# Designing a minibinder for the THUMP domain of an rRNA methyltransferase

The target is the THUMP domain of ribosomal RNA large subunit methyltransferase K/L from Methylococcus capsulatus. Its site combines an exposed strand edge, the helical surface alongside it and a nearby loop.

Target sequence: TAYRVCLWSRLANRILMSLDRFAAATPEALYDGVQRTDWGRHFGPGATLAVDFSSRRSAITHTLFGAQKVKDAIADQFLEHCGRRPSVRLERPDIRINVHLDADQAVIGLDL

The starting minibinder, 91 residues long: SNERLFEEVLRRLSDYRFRIVGRDSEGNPVVEVHLRLRGFKNGLVTMRVTVLPEDRIRITKASLDAIRATQDMSLRDFDEDLRILDEHRIR

Predicted complex (target, then binder):
């Protein structure tokens, strides 16, 4: 990385690759929006993943269950396309998915 | 006030398994709540509650399914969040 020698360097080294932005007013819209990305282009079903979800202007009933919807959408796509689901890993996943929901607008990316 | 809000948060957590962790670097009280919720691996979810200034509460929930969700909310929104959590709790 270009910047890696202090605490802020560690944070700067977590490069977020923005993949998509979409309306997500409901769990179904969130699921469908996540499905728009071809996840197999970014990682294989053998990779471990984690999902970080954050929001403001509060769809408070969506945060924990919204994060679950994101994980399910990705896993379901791998199951449909490849016949298997990626494993999840709480610490040091191979791939970290980042989703930020501002009101009804979701931004999804890979945290590299 | 931050201290009055802290008292209100603790009252709402009386039926939950929680512990007071301490204070963050800005002096905000931090509470850790251990939940068992249907639909999560082993039913285990940890909720970290930070009581912020200006009537705000920061909630971070994490599960063994490798999901982590963070949101700032009012006390009224916290009440609604707890109501939803209660609907999914495993007793």
């Amino acid at each position: 990385t270009a910047y890696r020698v202090c605490l802020w360097s560690r944070l700067a080294n977590r490069i977020l690759m923005s993949l998509d932005r979409f309306a997500a007013a409901t769990p179904e819209a969130l699921y469908d929006g996540v499905q728009r990305t071809d996840w197999g282009r970014h990682f294989g079903p053998g990779a471990t993943l984690a999902v970080d979800f954050s929001s403001r202007r509060s769809a408070i009933t969506h945060t924990l269950f919204g994060a679950q919807k994101v994980k399910d959408a990705i896993a379901d796509q791998f199951l449909e396309h490849c016949g298997r689901r990626p494993s999840v890993r709480l610490e040091r996943p191979d791939i970290r998915i980042n989703v930020h929901l501002d009101a009804d607008q979701a931004v999804i990316g890979l945290d590299l | 006030s931050n201290e009055r809000l802290f008292e209100e948060v603790l009252r709402r957590l009386s039926d939950y398994r929680f512990r007071i962790v301490g204070r963050d670097s800005e002096g905000n009280p931090v509470v850790e709540v251990h939940l068992r919720l249907r639909g999560f691996k082993n039913g285990l979810v940890t909720m970290r509650v930070t009581v912020l200034p200006e009537d705000r509460i920061r909630i971070t929930k994490a599960s063994l399914d490798a999901i982590r969700a963070t949101q700032d909310m009012s006390l009224r929104d916290f009440d609604e969040d707890l109501r939803i959590l209660d609907e999914h709790r495993i007793r």

Every gain, loss or lack of change described here, like every structure, comes from computation rather than measurement. Each candidate makes one or more swaps in the template, the best binder so far. At the outset, the binder's fifth strand pairs with the target's strand edge, while its loops and second helix meet the helical surface.

## The binder's loops and pairing strand

What does L64I do in the binder loop leading into the fifth strand?

Result: The candidate is predicted to bind much more weakly. Binder L64 only grazes target V88, yet with isoleucine no reliable complex emerges. That faint contact does not explain the loss.

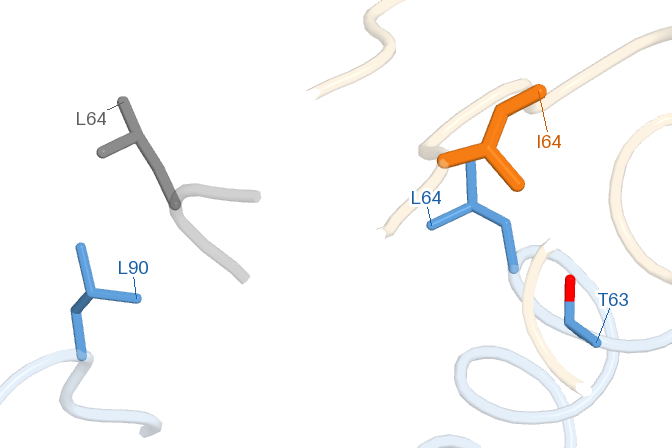
Binder swap L64I is overlaid on the template's pose, with the old side chain gray, the new one orange, and target T63, L64 and L90 blue. Here and below, any dashes link polar atoms that lie close in one sampled model; some don't hold up in repeat predictions, and the text doesn't count them.

How does L37Y fare in another binder loop?

Result: It is predicted to diminish binding sharply. The leucine just brushes target L64, and the tyrosine version cannot be placed with confidence. The ring may be too bulky here.

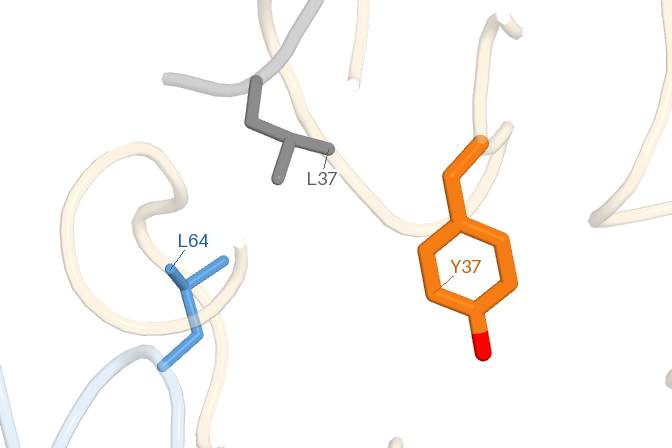
L37Y is superimposed on the template's pose beside target L64.

What about A66W and A69L in the fifth strand, with H88F in the second helix?

Result: Much weaker binding is predicted, with no dependable pose. In the template, binder A66 nestles against target A50, V88, R89 and L90, binder A69 meets target T63, and binder H88 meets target F65. Enlarging both alanines plausibly crowds the paired strands, though no swap is isolated.

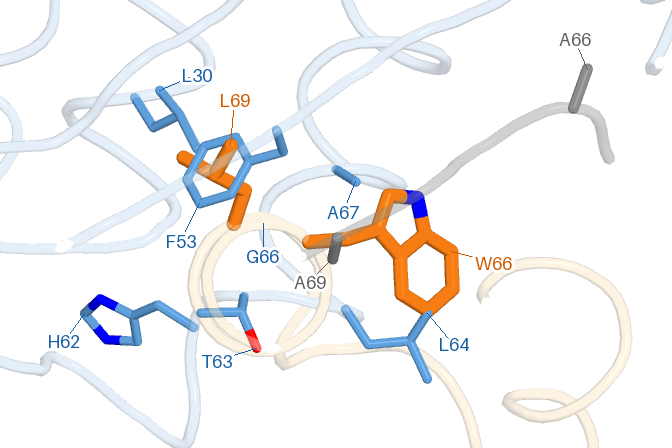
A66W and A69L are laid onto the template's pose among target L30, F53, H62, T63, L64, G66 and A67.

Suppose the loop swap F40T joins V45I in the third strand and A69N in the fifth?

Result: This candidate is predicted to bind far more weakly, and its placement is uncertain. Binder F40 normally covers target L64, F65 and Q68, with binder V45 also against target L64. Losing the ring could matter, as could putting polar asparagine beside target T63.

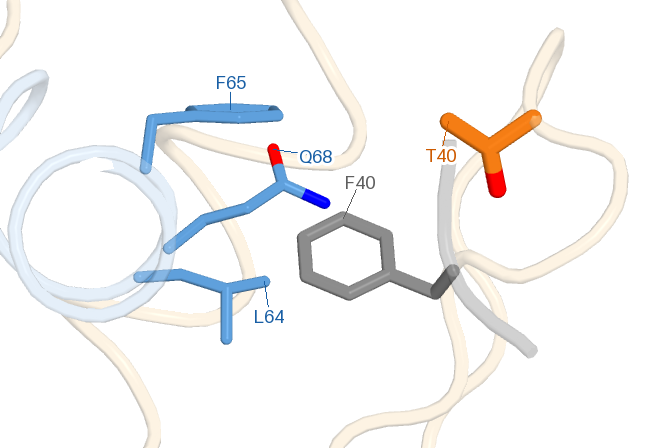
F40T is overlaid on the template's pose with target L64, F65 and Q68.

What happens with D65E in the loop and I67T in the adjoining fifth strand?

Result: The pair is predicted to diminish binding greatly. Beforehand, binder D65 rests against target K71, and binder I67 against target L64, A67, Q68 and K71. Afterward there is no trustworthy pose from which to read a cause.

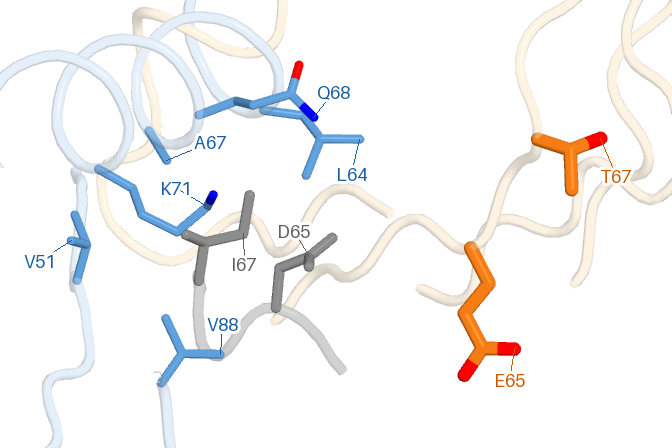
I67T and D65E are laid onto the template's pose near target V51, L64, A67, Q68, K71 and V88.

And if I67T comes with K61F in the fourth strand and Q71M in the fifth?

Result: The candidate is predicted to bind more tightly and becomes the template. Binder F61 keeps the lysine's contact with target L64 and adds target I60. Binder M71 settles against target I60 and T63, which glutamine only skimmed. The smaller binder T67 retains target A67 and K71, and binder D65 gains a salt bridge to that lysine, although binder V45 leaves target L64. Better nonpolar coverage of target I60, now also touched by binder I84, is a likely reason, but the swaps share the credit.

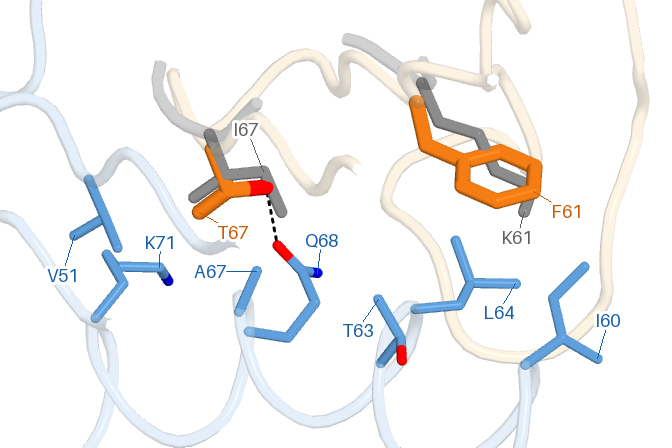
I67T and K61F appear with target V51, I60, T63, L64, A67, Q68 and K71.

## Along the target's helical surface

What does H88W do in the binder's second helix?

Result: Predicted binding is about the same, so the template keeps histidine. Tryptophan preserves the contact with target F65 and also reaches target T61. A broader contact is evidently not always a better one.

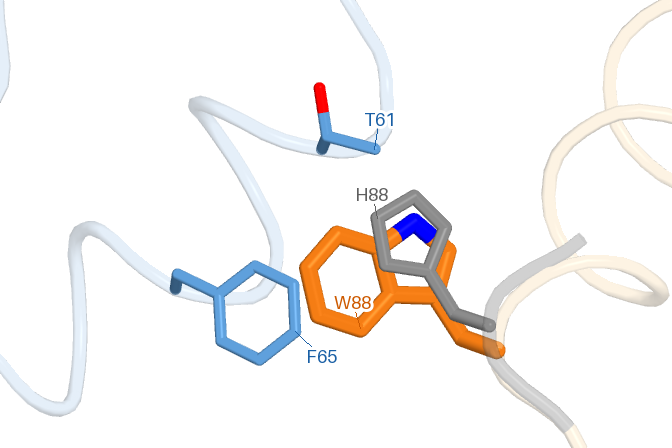
H88W is shown beside target T61 and F65.

How do the loop swaps R38T and F40I fare with I59V in the fourth strand?

Result: They are predicted to diminish binding severely, leaving no convincing pose. Binder R38 and I59 only graze target F65 and I60, respectively, whereas binder F40 lies across target L64, F65 and Q68. That makes the lost ring a suspect, though an unproven one.

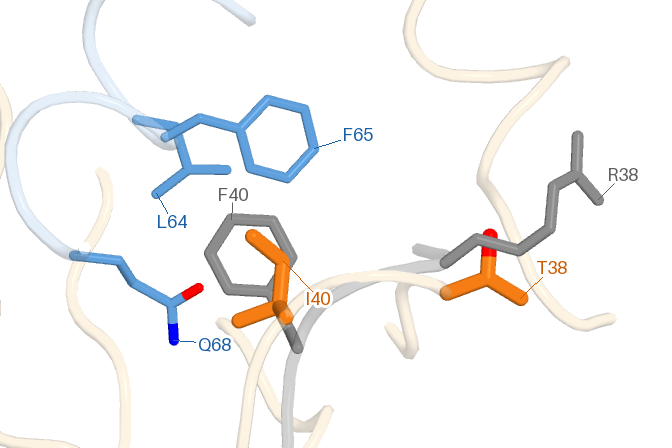
F40I and R38T are drawn with target L64, F65 and Q68.

What if that loop takes R38P and F40W, while T67I restores the strand's isoleucine?

Result: The candidate is predicted to bind much more weakly. Binder W40 keeps target L64 but loses target F65 and Q68, and the proline makes no lasting contact. Binder I67 regains target Q68, yet the salt bridge from binder D65 to target K71 disappears. A larger ring and a stiffer loop may fit this surface poorly.

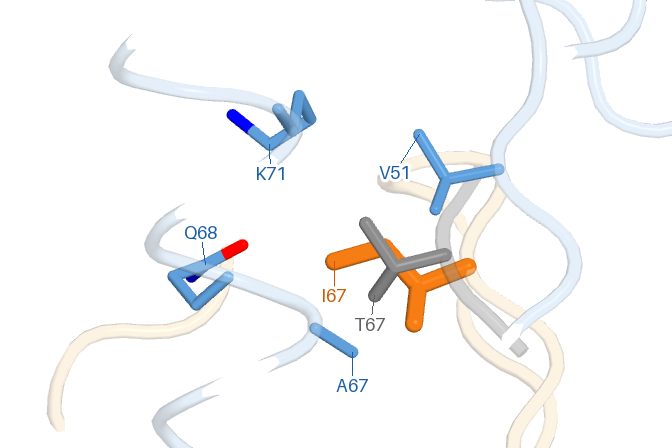
T67I is shown with target V51, A67, Q68 and K71.

What does the loop swap D65E do by itself?

Result: It is predicted to boost binding and joins the template. Glutamate keeps the packing and salt bridge with target K71 and adds a hydrogen bond to target Q68, probably through its longer reach. Binder T67 also meets target Q68, while binder R68 leaves target L90. D65E and I67T fared badly together before binder F61 and M71 were present, so their effect depends on context.

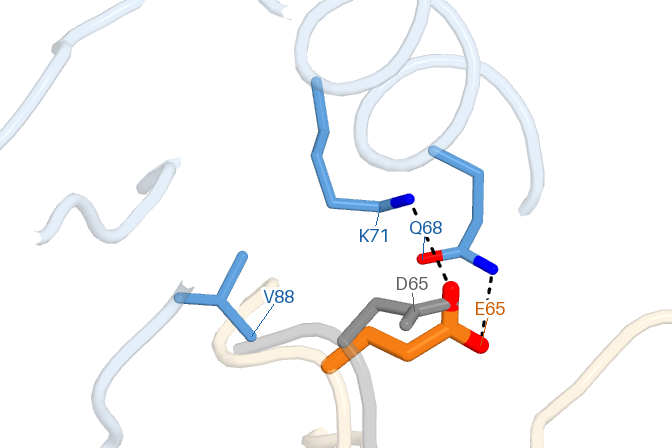
D65E appears alongside target Q68, K71 and V88.

## The paired strands and their flanks

How does A69L alone affect the middle of the pairing strand?

Result: Binding is predicted to be far weaker. Alanine touches target T63, and leucine extends to target F53 and L64 as well. However, binder T67 loses target A67 and Q68, and binder E65 loses its hydrogen bond to target Q68. The extra bulk seems to displace its neighbors.

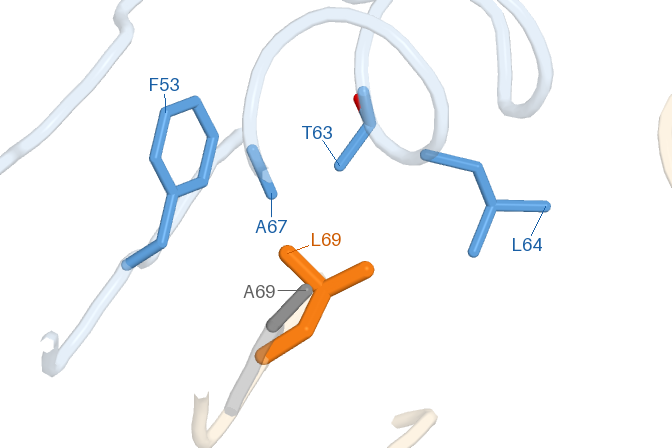
A69L is drawn among target F53, T63, L64 and A67.

What follows from R68Y in that strand together with H88W in the second helix?

Result: The pair is predicted to diminish binding greatly, and no reliable pose remains. Binder R68 makes backbone hydrogen bonds with target V51 and F53 and a salt bridge with target D52, despite the positive target R96 nearby. Since H88W was neutral on an earlier template, losing the arginine is the likelier cause.

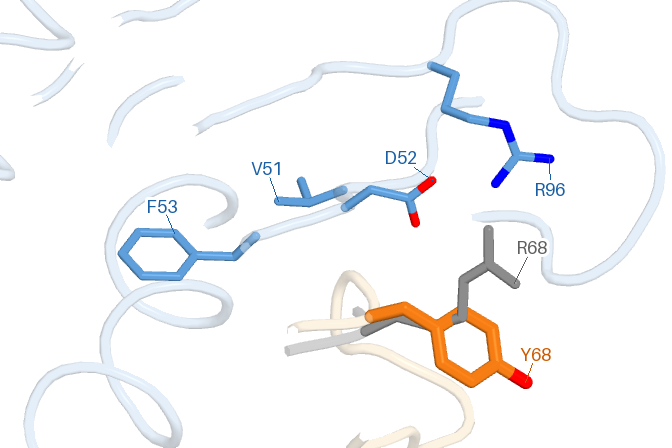
R68Y is superimposed on the template's pose with target V51, D52, F53 and R96.

What about two tyrosines, F40Y in the loop and D81Y in the second helix?

Result: This candidate is predicted to bind far more weakly. Binder Y40 keeps the phenylalanine's contacts and adds a hydrogen bond to the backbone of target L64. Binder position 81 moves from target I60 to L64, and binder F61 and M71 also lose target I60. Uncovering that isoleucine may outweigh the new bond.

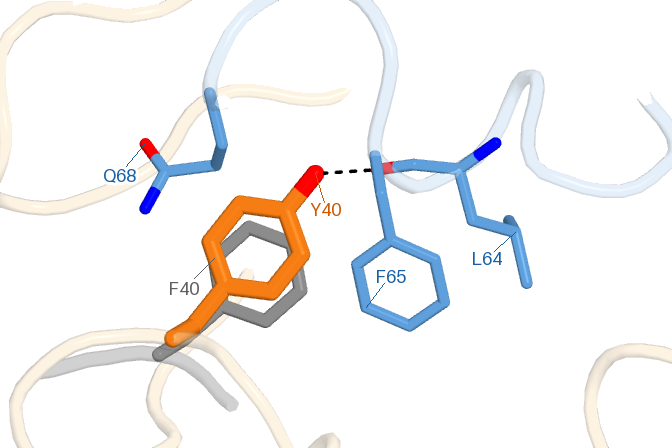
F40Y is shown against target L64, F65 and Q68.

What does A66Q do at the start of the pairing strand?

Result: It is predicted to diminish binding sharply. Glutamine still touches target V88 and R89, but gives up target A50 and L90 and the backbone hydrogen bond to target V51. A longer side chain probably holds the strands apart here.

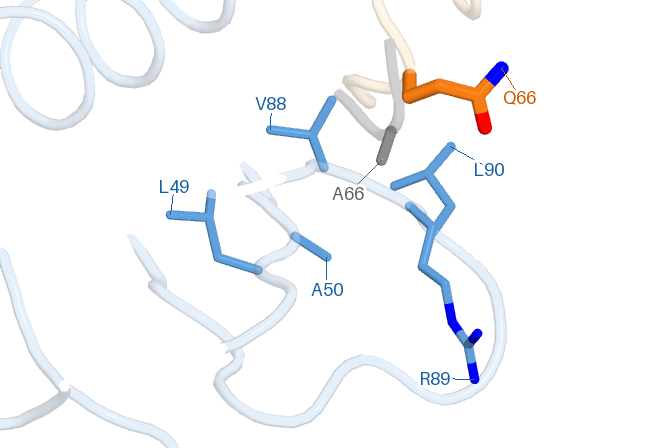
A66Q appears among target L49, A50, V88, R89 and L90.

How do the strand swaps F61Y and T70S fare with I84V in the second helix?

Result: Much weaker binding is predicted. Serine preserves the backbone hydrogen bonds to target F53 and S55. Binder Y61 keeps target L64 and hydrogen-bonds to target H62, while binder V84 meets target H62 and F65. Both positions leave target I60, as does binder M71, again suggesting that covering it matters.

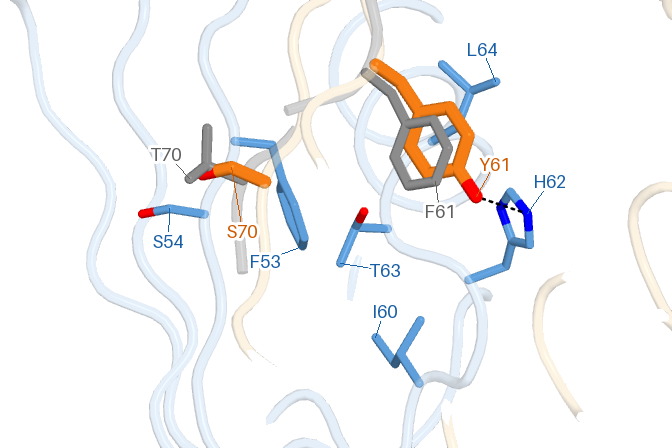
T70S and F61Y are drawn with target F53, S54, I60, H62, T63 and L64.

What if A66K puts a positive charge at the start of the pairing strand?

Result: The candidate is predicted to bind much more weakly. Of the alanine's partners, lysine retains only target V88, and the backbone bond to target V51 is gone. Binder E65 also loses its hydrogen bond to target Q68. Neutral glutamine behaves similarly, so size is a likelier problem than charge.

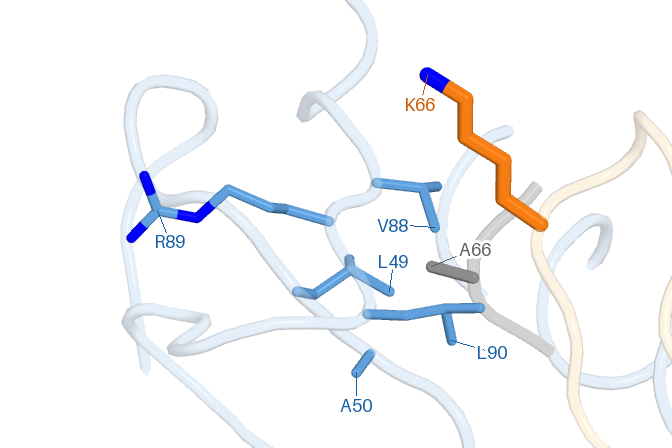
A66K is shown with target L49, A50, V88, R89 and L90.

What comes of S14R in a binder loop and D81N in the second helix?

Result: The pair is predicted to boost binding, and both swaps enter the template. Neither serine nor arginine at binder position 14 makes a lasting target contact, and asparagine rests on target I60 just as aspartate does. The binder's net charge shifts in the positive direction, but the contacts do not explain the gain.

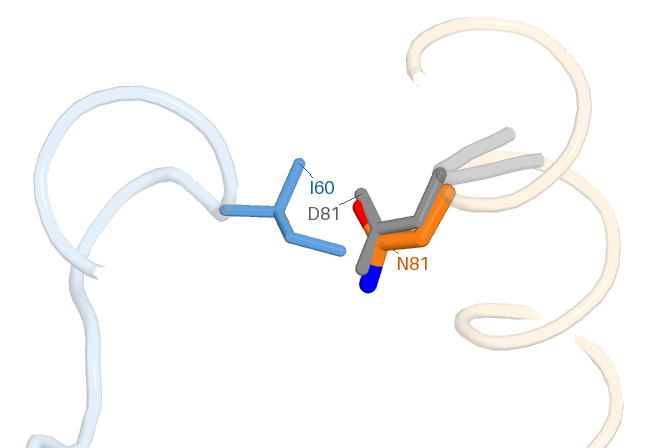
D81N is drawn beside target I60.

## The whole interface

This candidate is the best overall, carrying S14R, K61F, D65E, I67T, Q71M and D81N. It is predicted to bind far more tightly than the starting design, with a confidently modelled interface.

Its sequence: SNERLFEEVLRRLRDYRFRIVGRDSEGNPVVEVHLRLRGFKNGLVTMRVTVLPEDRIRITFASLEATRATMDMSLRDFDENLRILDEHRIR

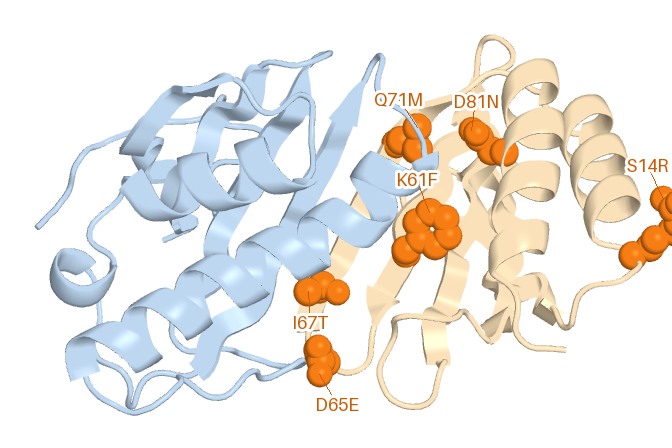
The final complex shows the target in pale blue and the binder in pale orange, with orange spheres for side chains that differ from the start.

What, then, does this target want? The predictions favor a binder strand whose positions 66, 68 and 70 pair with the backbone of target V51, F53 and S55. Alanine suits binder positions 66 and 69, where space appears limited. They also favor complementary charges, with binder R68 facing target D52 and binder E65 facing target K71. In the final model, binder T67 rather than E65 supplies the hydrogen bond to target Q68.

On the helical surface, the predictions favor largely nonpolar cover: binder F40 across target L64, F65 and Q68, and binder F61, M71, I84 and L85 around target I60, with N81 alongside. They argue against enlarging the strand's alanines and, less directly because those swaps come in groups, against replacing binder F40 or R68. Above all, they disfavor gaining a new contact at the cost of strand pairing or the cover over target I60.